Designing a minibinder for a Rhodospirillales PepSY domain-containing protein

The surface covered by the binder was one helix of the target, a PepSY domain-containing protein from Rhodospirillales, together with neighbouring loops. It offered small alanine and glycine residues, exposed backbone and several charged side chains. The 83-residue binder lay against it with its second and third helices. All structures and binding outcomes here were computed, and none was measured.

Target sequence: MRHLSSLALGLATLLAAGSAFASDDLCTGTGPTKTEAEVRALYEGQGYKIRKFETDDGCYEIKGTDAAGKKVEVYINPWTGEAVKTKTYN

Starting binder: SEEQIERFREFAAQAFAEFREAVESGGITVEQFLALFSEMVEEIRERAERLGISPEEFRAVLKEYNPVLLELVRFVEAREAQQ

Structure prediction before any mutation:
């Protein structure tokens, strides 16, 4: 008895893989993403004060203030760490 | 002024050197790293304000440290993951 037939039930594979490719996310990419800690360090290092960190539309989103003290919401590409959209509030 | 920019750069360099030493010598968590870094950035911001350094110039100076910063946070992340 050298081999055990695990129940390699490929039958449980869902067709979701094909439909998952139809994304309308704001941020997309391939490969490893930056971690939350890396992104926090990058933006805090530029003077942002981050009150909230979320994931939204495939992006990281920070809510807080920028270096000038303006209230902002910044959408960040998780793969590059670059801001793709910034909402500034008076 | 250019003189005040140079004084600011020197202050930032010293602050980052001390921060790096604290991170490398301590067994700190990612949470502690971010808290310590936030405190240091606030000190640097206060100095920038007193020297009249614009927010744009503050960001430009601090961006020079991004490679060191990423190296340090990855170091802390890797060390924490071993626990």
């Amino acid at each position: 008895m050298r081999h055990l037939s695990s129940l390699a039930l490929g039958l449980a594979t869902l067709l979701a893989a094909g439909s998952a490719f139809a994304s309308d996310d704001l941020c997309t990419g391939t490969g490893p993403t930056k971690t939350e800690a890396e992104v926090r360090a990058l933006y805090e290092g530029q003077g942002y004060k981050i009150r909230k960190f979320e994931t939204d539309d495939g992006c990281y989103e920070i809510k807080g203030t920028d270096a000038a003290g303006k209230k902002v919401e910044v959408y960040i590409n998780p793969w590059t760490g670059e801001a793709v959209k910034t909402k500034t509030y008076n | 002024s250019e003189e005040q920019i140079e004084r600011f750069r020197e202050f930032a360099a010293q602050a980052f050197a001390e921060f790096r030493e604290a991170v490398e010598s301590g067994g700190i968590t990612v949470e502690q790293f971010l808290a310590l870094f936030s405190e240091m950035v606030e000190e640097i911001r206060e100095r920038a304000e007193r020297l009249g350094i614009s927010p744009e110039e503050f960001r430009a100076v601090l961006k020079e440290y991004n490679p060191v910063l990423l190296e340090l946070v990855r170091f802390v992340e890797a060390r924490e993951a071993q626990q």

Each variant was made from the incumbent, the best design up to that point, and compared with it. Mutations always refer to the binder.

Variant 1. Scoring of F to L at position 8, L to N at position 62 and V to I at position 73 placed predicted binding far above the starting design. In the third helix, L62 had rested against target G45, whereas N62 hydrogen-bonded to its backbone, which glycine leaves accessible. I73 kept valine's contacts with target A37 and E38, and position 8 stayed off the interface. The new bond was a plausible cause, though no mutation was tested alone. All three were carried forward.

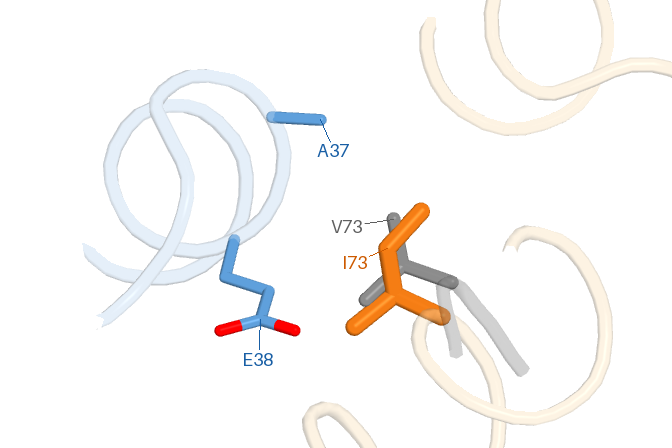
V to I at position 73 beside target A37 and E38, with the old side chain gray, the new one orange and target residues blue. Only one of the repeated predictions is pictured each time, with dashes for its possible hydrogen bonds; the description keeps to bonds found in a majority of the models.

Variant 2. With F to L at position 33, N to D at position 62 and E to R at position 77, the predicted bond with the target was far weaker than the incumbent's. No reliable pose emerged. Previously, F33 had grazed target A41 and E77 had hydrogen-bonded to target T35. Aspartate lacks the amide hydrogens that N62 could donate to the target backbone, which may have contributed.

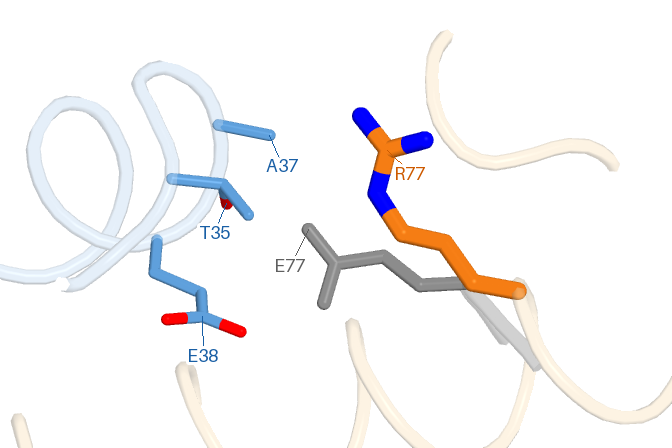
E to R at position 77, overlaid on the earlier pose, near target T35, A37 and E38.

Variant 3. For E to Y at position 42 and P to M at position 55, the computed verdict was essentially unchanged binding. Y42 gave up a salt bridge to target K49, and M55 touched target A67 where proline had touched both A67 and A68. Neither lost contact appeared essential, and the incumbent stayed.

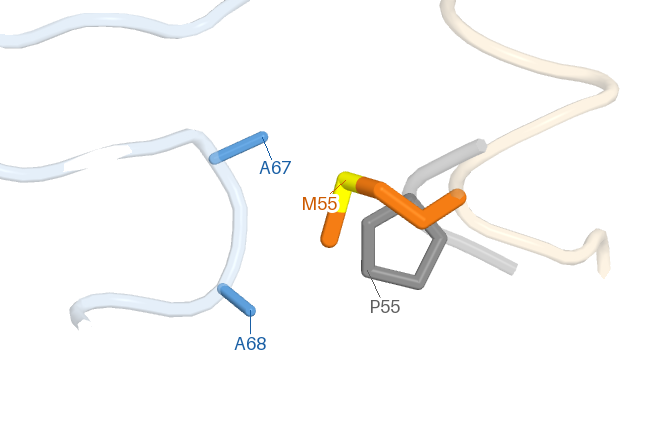
P to M at position 55 near target A67 and A68.

Variant 4. Introduced alone, R to Q at position 59 improved the predicted affinity. Both residues lay against target Q46 and A67, but arginine had hydrogen-bonded to the Q46 side chain, while glutamine bonded to its backbone. The shorter, neutral amide perhaps fitted this spot more comfortably. Q59 was kept.

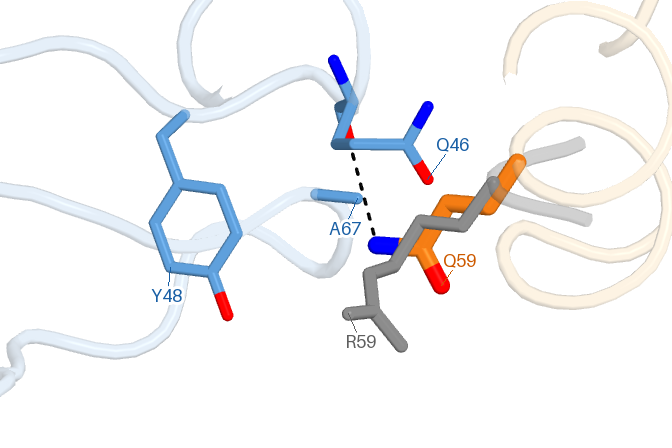
R to Q at position 59 with target Q46, Y48 and A67.

Variant 5. The model placed F to Y at position 37 with L to P at position 70 far below the incumbent. Y37 added target E44 to phenylalanine's contacts with A41 and G45. P70 kept target E38 but lost L42, and binder residues 55 and 59 slipped away from the target loop around A67. Proline disrupts helical hydrogen bonding, so a distorted third helix was the likelier explanation.

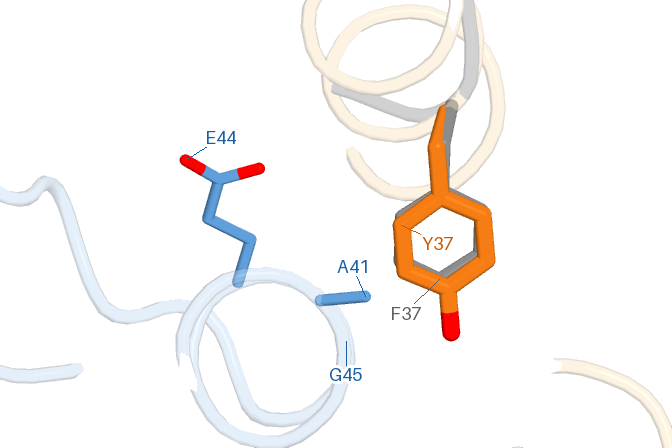
F to Y at position 37 against target A41, E44 and G45.

Variant 6. In the variant with A to T at position 22, predicted binding was about as strong as in the incumbent. This first-helix position made no lasting target contact with either residue, and the mutation was not retained.

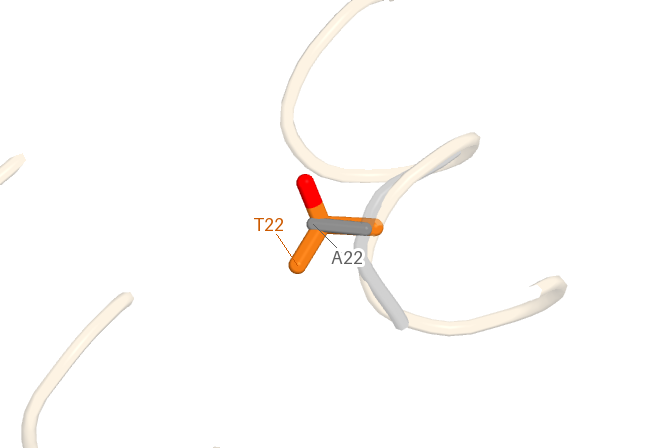
A to T at position 22, with no target residue near enough to draw.

Variant 7. For L to F at position 69 and L to M at position 70, the prediction was greatly weakened binding. The leucines had lain against target A41 (from position 69) and E38 and L42 (from position 70), but the variant could not be placed with confidence. A rigid aromatic ring might have crowded the close approach to A41, although there were no new contacts to confirm this.

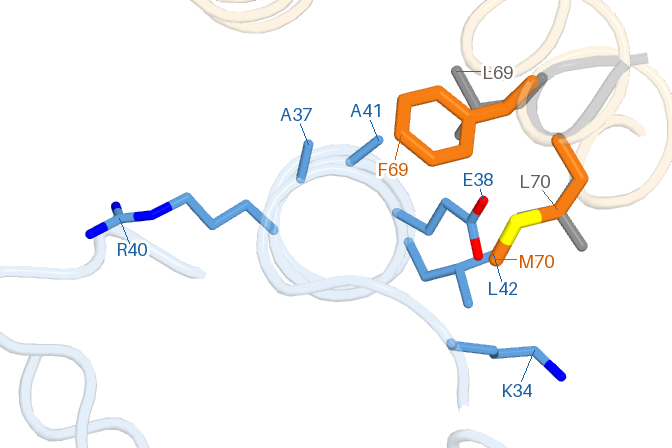
L to F at position 69 and L to M at position 70, overlaid on the earlier pose, near target E38, A41 and L42.

Variant 8. Introduced together, F to N at position 37 and S to R at position 38 raised the predicted affinity. In the second helix, N37 replaced phenylalanine's packing with a hydrogen bond to the backbone of target A41. S38 had only brushed target E44, while the long, positive R38 lay along it and formed a salt bridge. Binder R45 also gained bonds to the backbone of target G47 and A67. The credit could not be divided, and both mutations entered the incumbent.

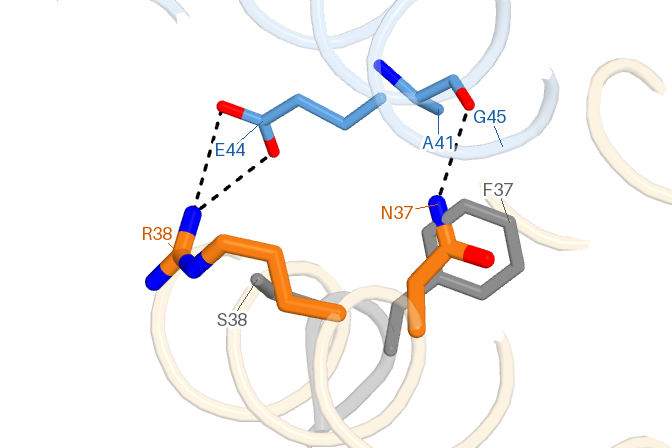
F to N at position 37 and S to R at position 38 facing target A41, E44 and G45.

Variant 9. Scoring of E to A at position 77 left predicted binding level with the incumbent. Alanine lost the hydrogen bond to target T35 but also removed a negative charge beside target E38, so the effects may have cancelled. E77 remained.

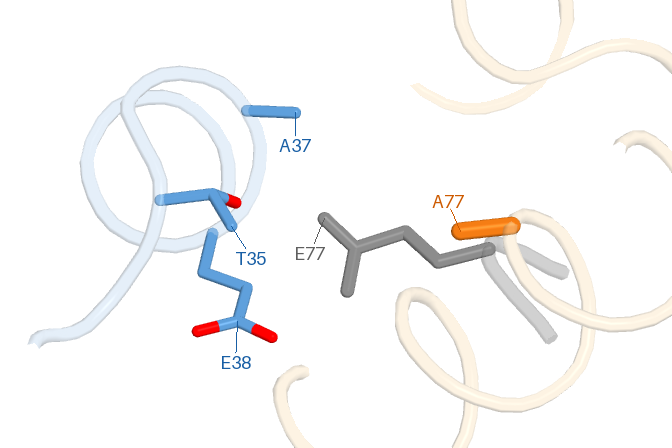
E to A at position 77 near target T35, A37 and E38.

Variant 10. With S to N at position 25, A to E at position 35 and E to G at position 42, the modelled bond was about as strong as before. Positions 25 and 35 made no stable target contacts in either form. G42 lost the salt bridge to target K49, which again seemed dispensable. None was adopted.

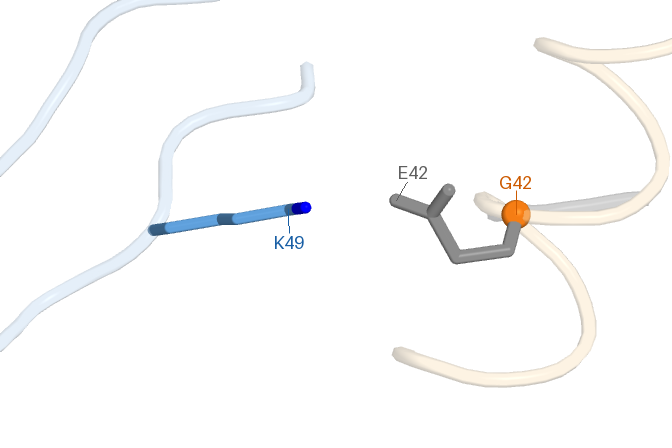
E to G at position 42 near target K49.

Variant 11. For V to I at position 41, R to A at position 45 and N to D at position 62, the computed call was weakened binding. I41 still lay against target G45. However, A45 could not make arginine's bonds to the backbone of target G47 and A67, and D62 lost the bond to target G45. Removing hydrogen-bond donors from both positions probably left this exposed backbone poorly matched.

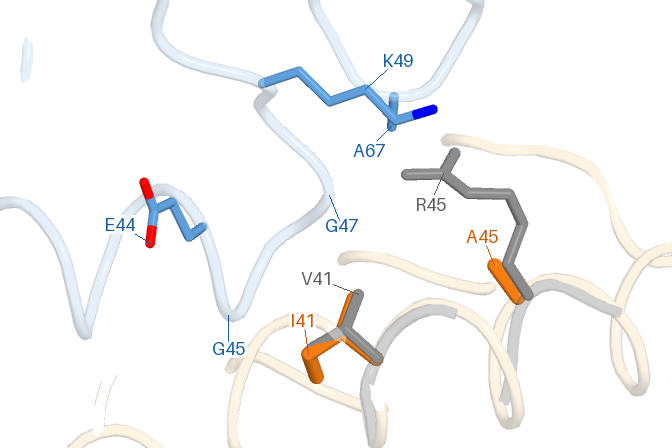
V to I at position 41 and R to A at position 45 with target G45, G47, K49 and A67.

Variant 12. Introduced together, L to V at position 70 and E to D at position 77 compromised the predicted affinity. V70 touched target L42 instead of K34 and E38, and D77 scarcely reached target T35. Since alanine had been tolerated at position 77, the shorter valine was a reasonable suspect, though aspartate might have carried its own cost. Both residues also favor helices less than those they replaced.

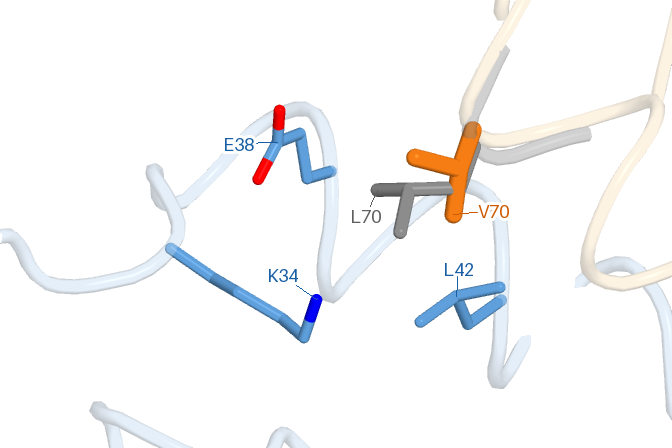
L to V at position 70 near target K34, E38 and L42.

Variant 13. The model ranked L to I at position 70 level with the incumbent. Isoleucine retained target K34 and E38 and added L42, suggesting that leucine's size mattered more than its exact shape. Binder R45 lost both its bonds to the target backbone without evident cost. L70 stayed.

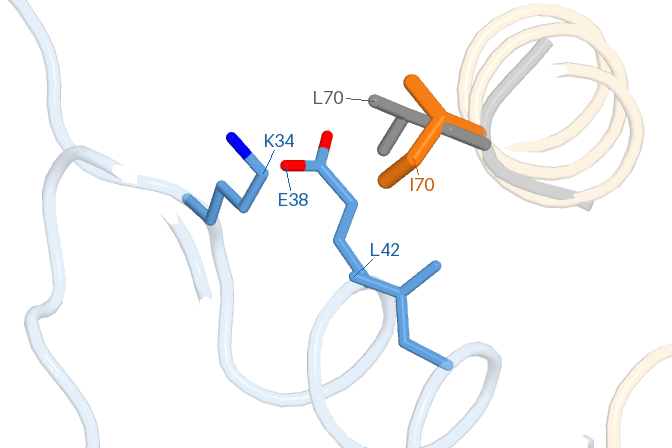
L to I at position 70 against target K34, E38 and L42.

Variant 14. In the variant with N to V at position 66, predicted binding matched the incumbent's. Asparagine had leaned on target L42, and valine leaned on Q46 instead. One packing contact apparently substituted for another, and N66 was kept.

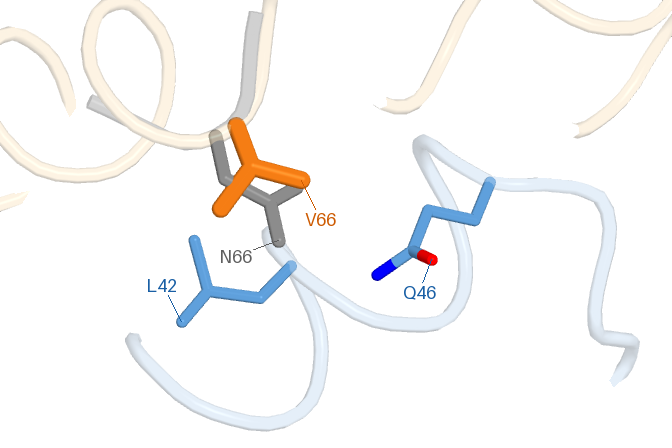
N to V at position 66 near target L42 and Q46.

Variant 15. For R to K at position 38 and L to M at position 70, the prediction was little change. K38 still lay along target E44, though without the salt bridge. M70 covered target K34, E38 and L42, as isoleucine had. This tolerance pointed toward F69 as the trouble in variant 7, although the background had since changed. The incumbent stood.

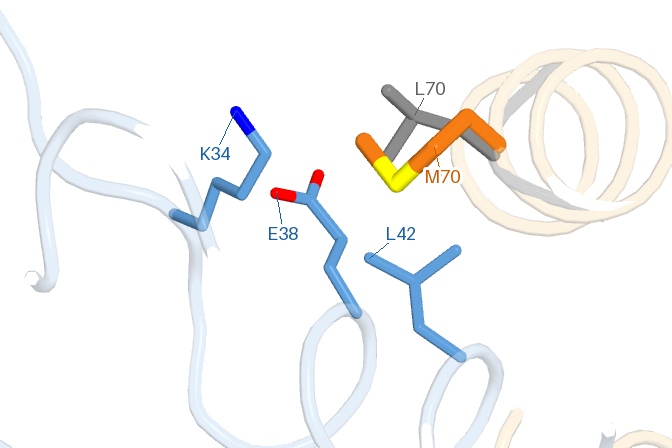
L to M at position 70 against target K34, E38 and L42.

Variant 16. Introduced into the binder, K to Q at position 63 conserved the predicted affinity. Glutamine kept lysine's packing on target Q46 and added a hydrogen bond to it. An exposed bond competes with water and may yield little, and the mutation was not carried forward.

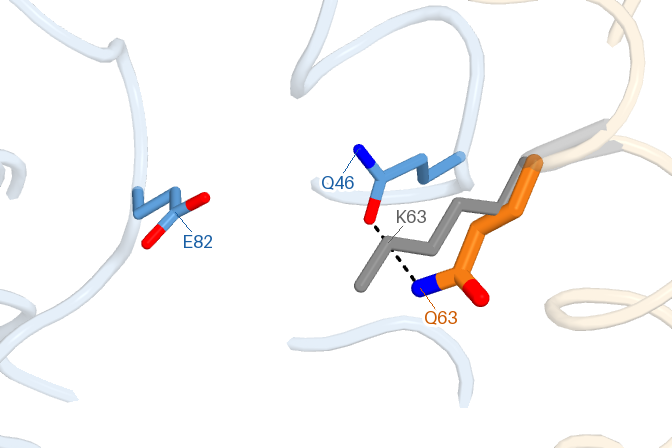
K to Q at position 63 near target Q46 and E82.

Variant 17. Scoring of A to I at position 22 and N to L at position 37 put predicted binding level with the incumbent. I22 stayed clear of the target. L37 exchanged the bond to the backbone of target A41 for packing on A41, E44 and G45, so this patch seemed to accept either chemistry. Neither mutation was retained.

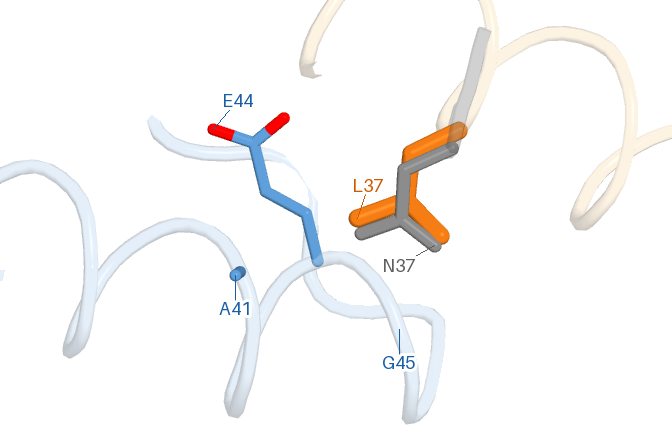
N to L at position 37 against target A41, E44 and G45.

Variant 18. With N to D at position 66, L to R at position 70 and E to Y at position 77, the predicted bond was weaker than the incumbent's. D66 added a hydrogen bond to target Q46, and Y77 kept the one to T35. R70, however, touched target L42 instead of K34 and E38, while binder I73 lost target A41 and binder R74 stopped packing on E38. Looser packing along the third helix may have outweighed the added bond.

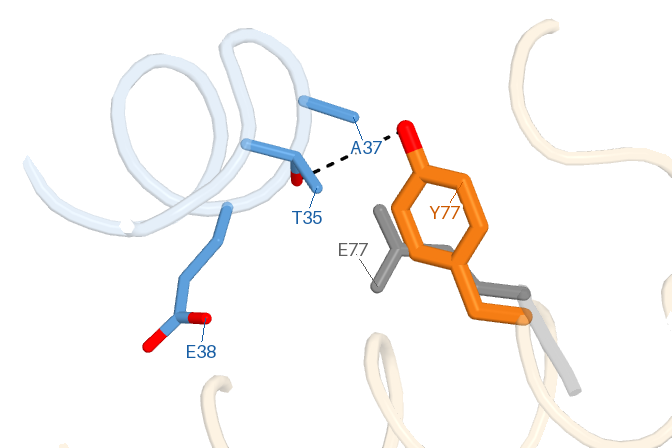
E to Y at position 77 near target T35, A37 and E38.

Variant 19. For P to M at position 55 and I to D at position 73, the computed verdict was greatly weakened binding. No dependable pose was found. P55 had touched target A68, and I73 had covered target A37, E38 and A41. Methionine had been tolerated in variant 3, so aspartate was the likelier cause, putting a negative charge against two alanines and a glutamate.

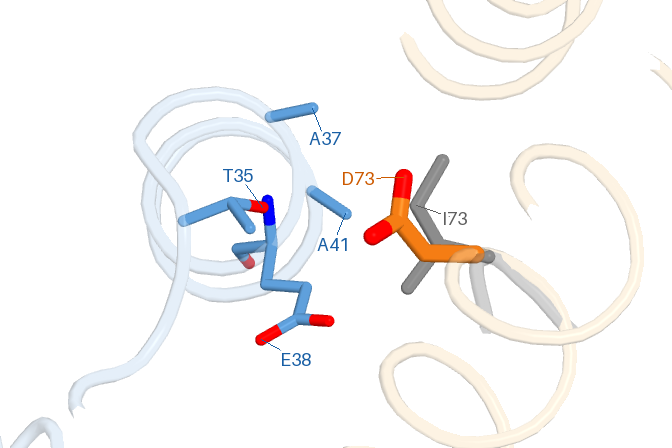
I to D at position 73, overlaid on the earlier pose, near target A37, E38 and A41.

The best design was variant 8, predicted to bind far better than the start and with a confidently modelled interface. It carried L8, N37, R38, Q59, N62 and I73.

Final binder: SEEQIERLREFAAQAFAEFREAVESGGITVEQFLALNREMVEEIRERAERLGISPEEFQAVNKEYNPVLLELIRFVEAREAQQ

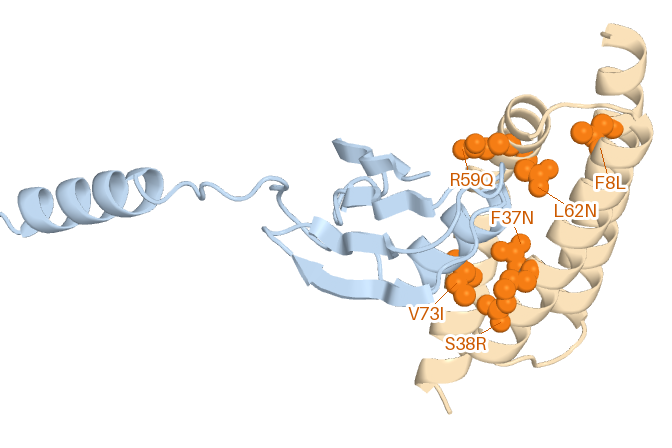
The final complex, with the target pale blue, the binder pale orange and side chains that differ from the start as orange spheres.

Overall, the predictions favored nonpolar packing along the target helix and hydrogen-bond donors at its end. Binder I73 covered target A37, E38 and A41, and position 70 suited leucine, isoleucine or methionine, each reaching target K34 and E38. The neutral amides N62 and Q59 were favored at target G45 and Q46. Binder R45 reached the adjoining backbone, although its bonds were sometimes lost without penalty. Position 38 accepted either long, positive residue opposite target E44, and position 37 took asparagine or leucine. Binder positions 22, 42, 55, 63 and 66 tolerated substitution, as did 77 with alanine.

The predictions argued against aspartate at binder positions 62 and 73, phenylalanine at 69, and proline, valine or arginine at 70. Each appeared only alongside other mutations, so these cautions remained inferences.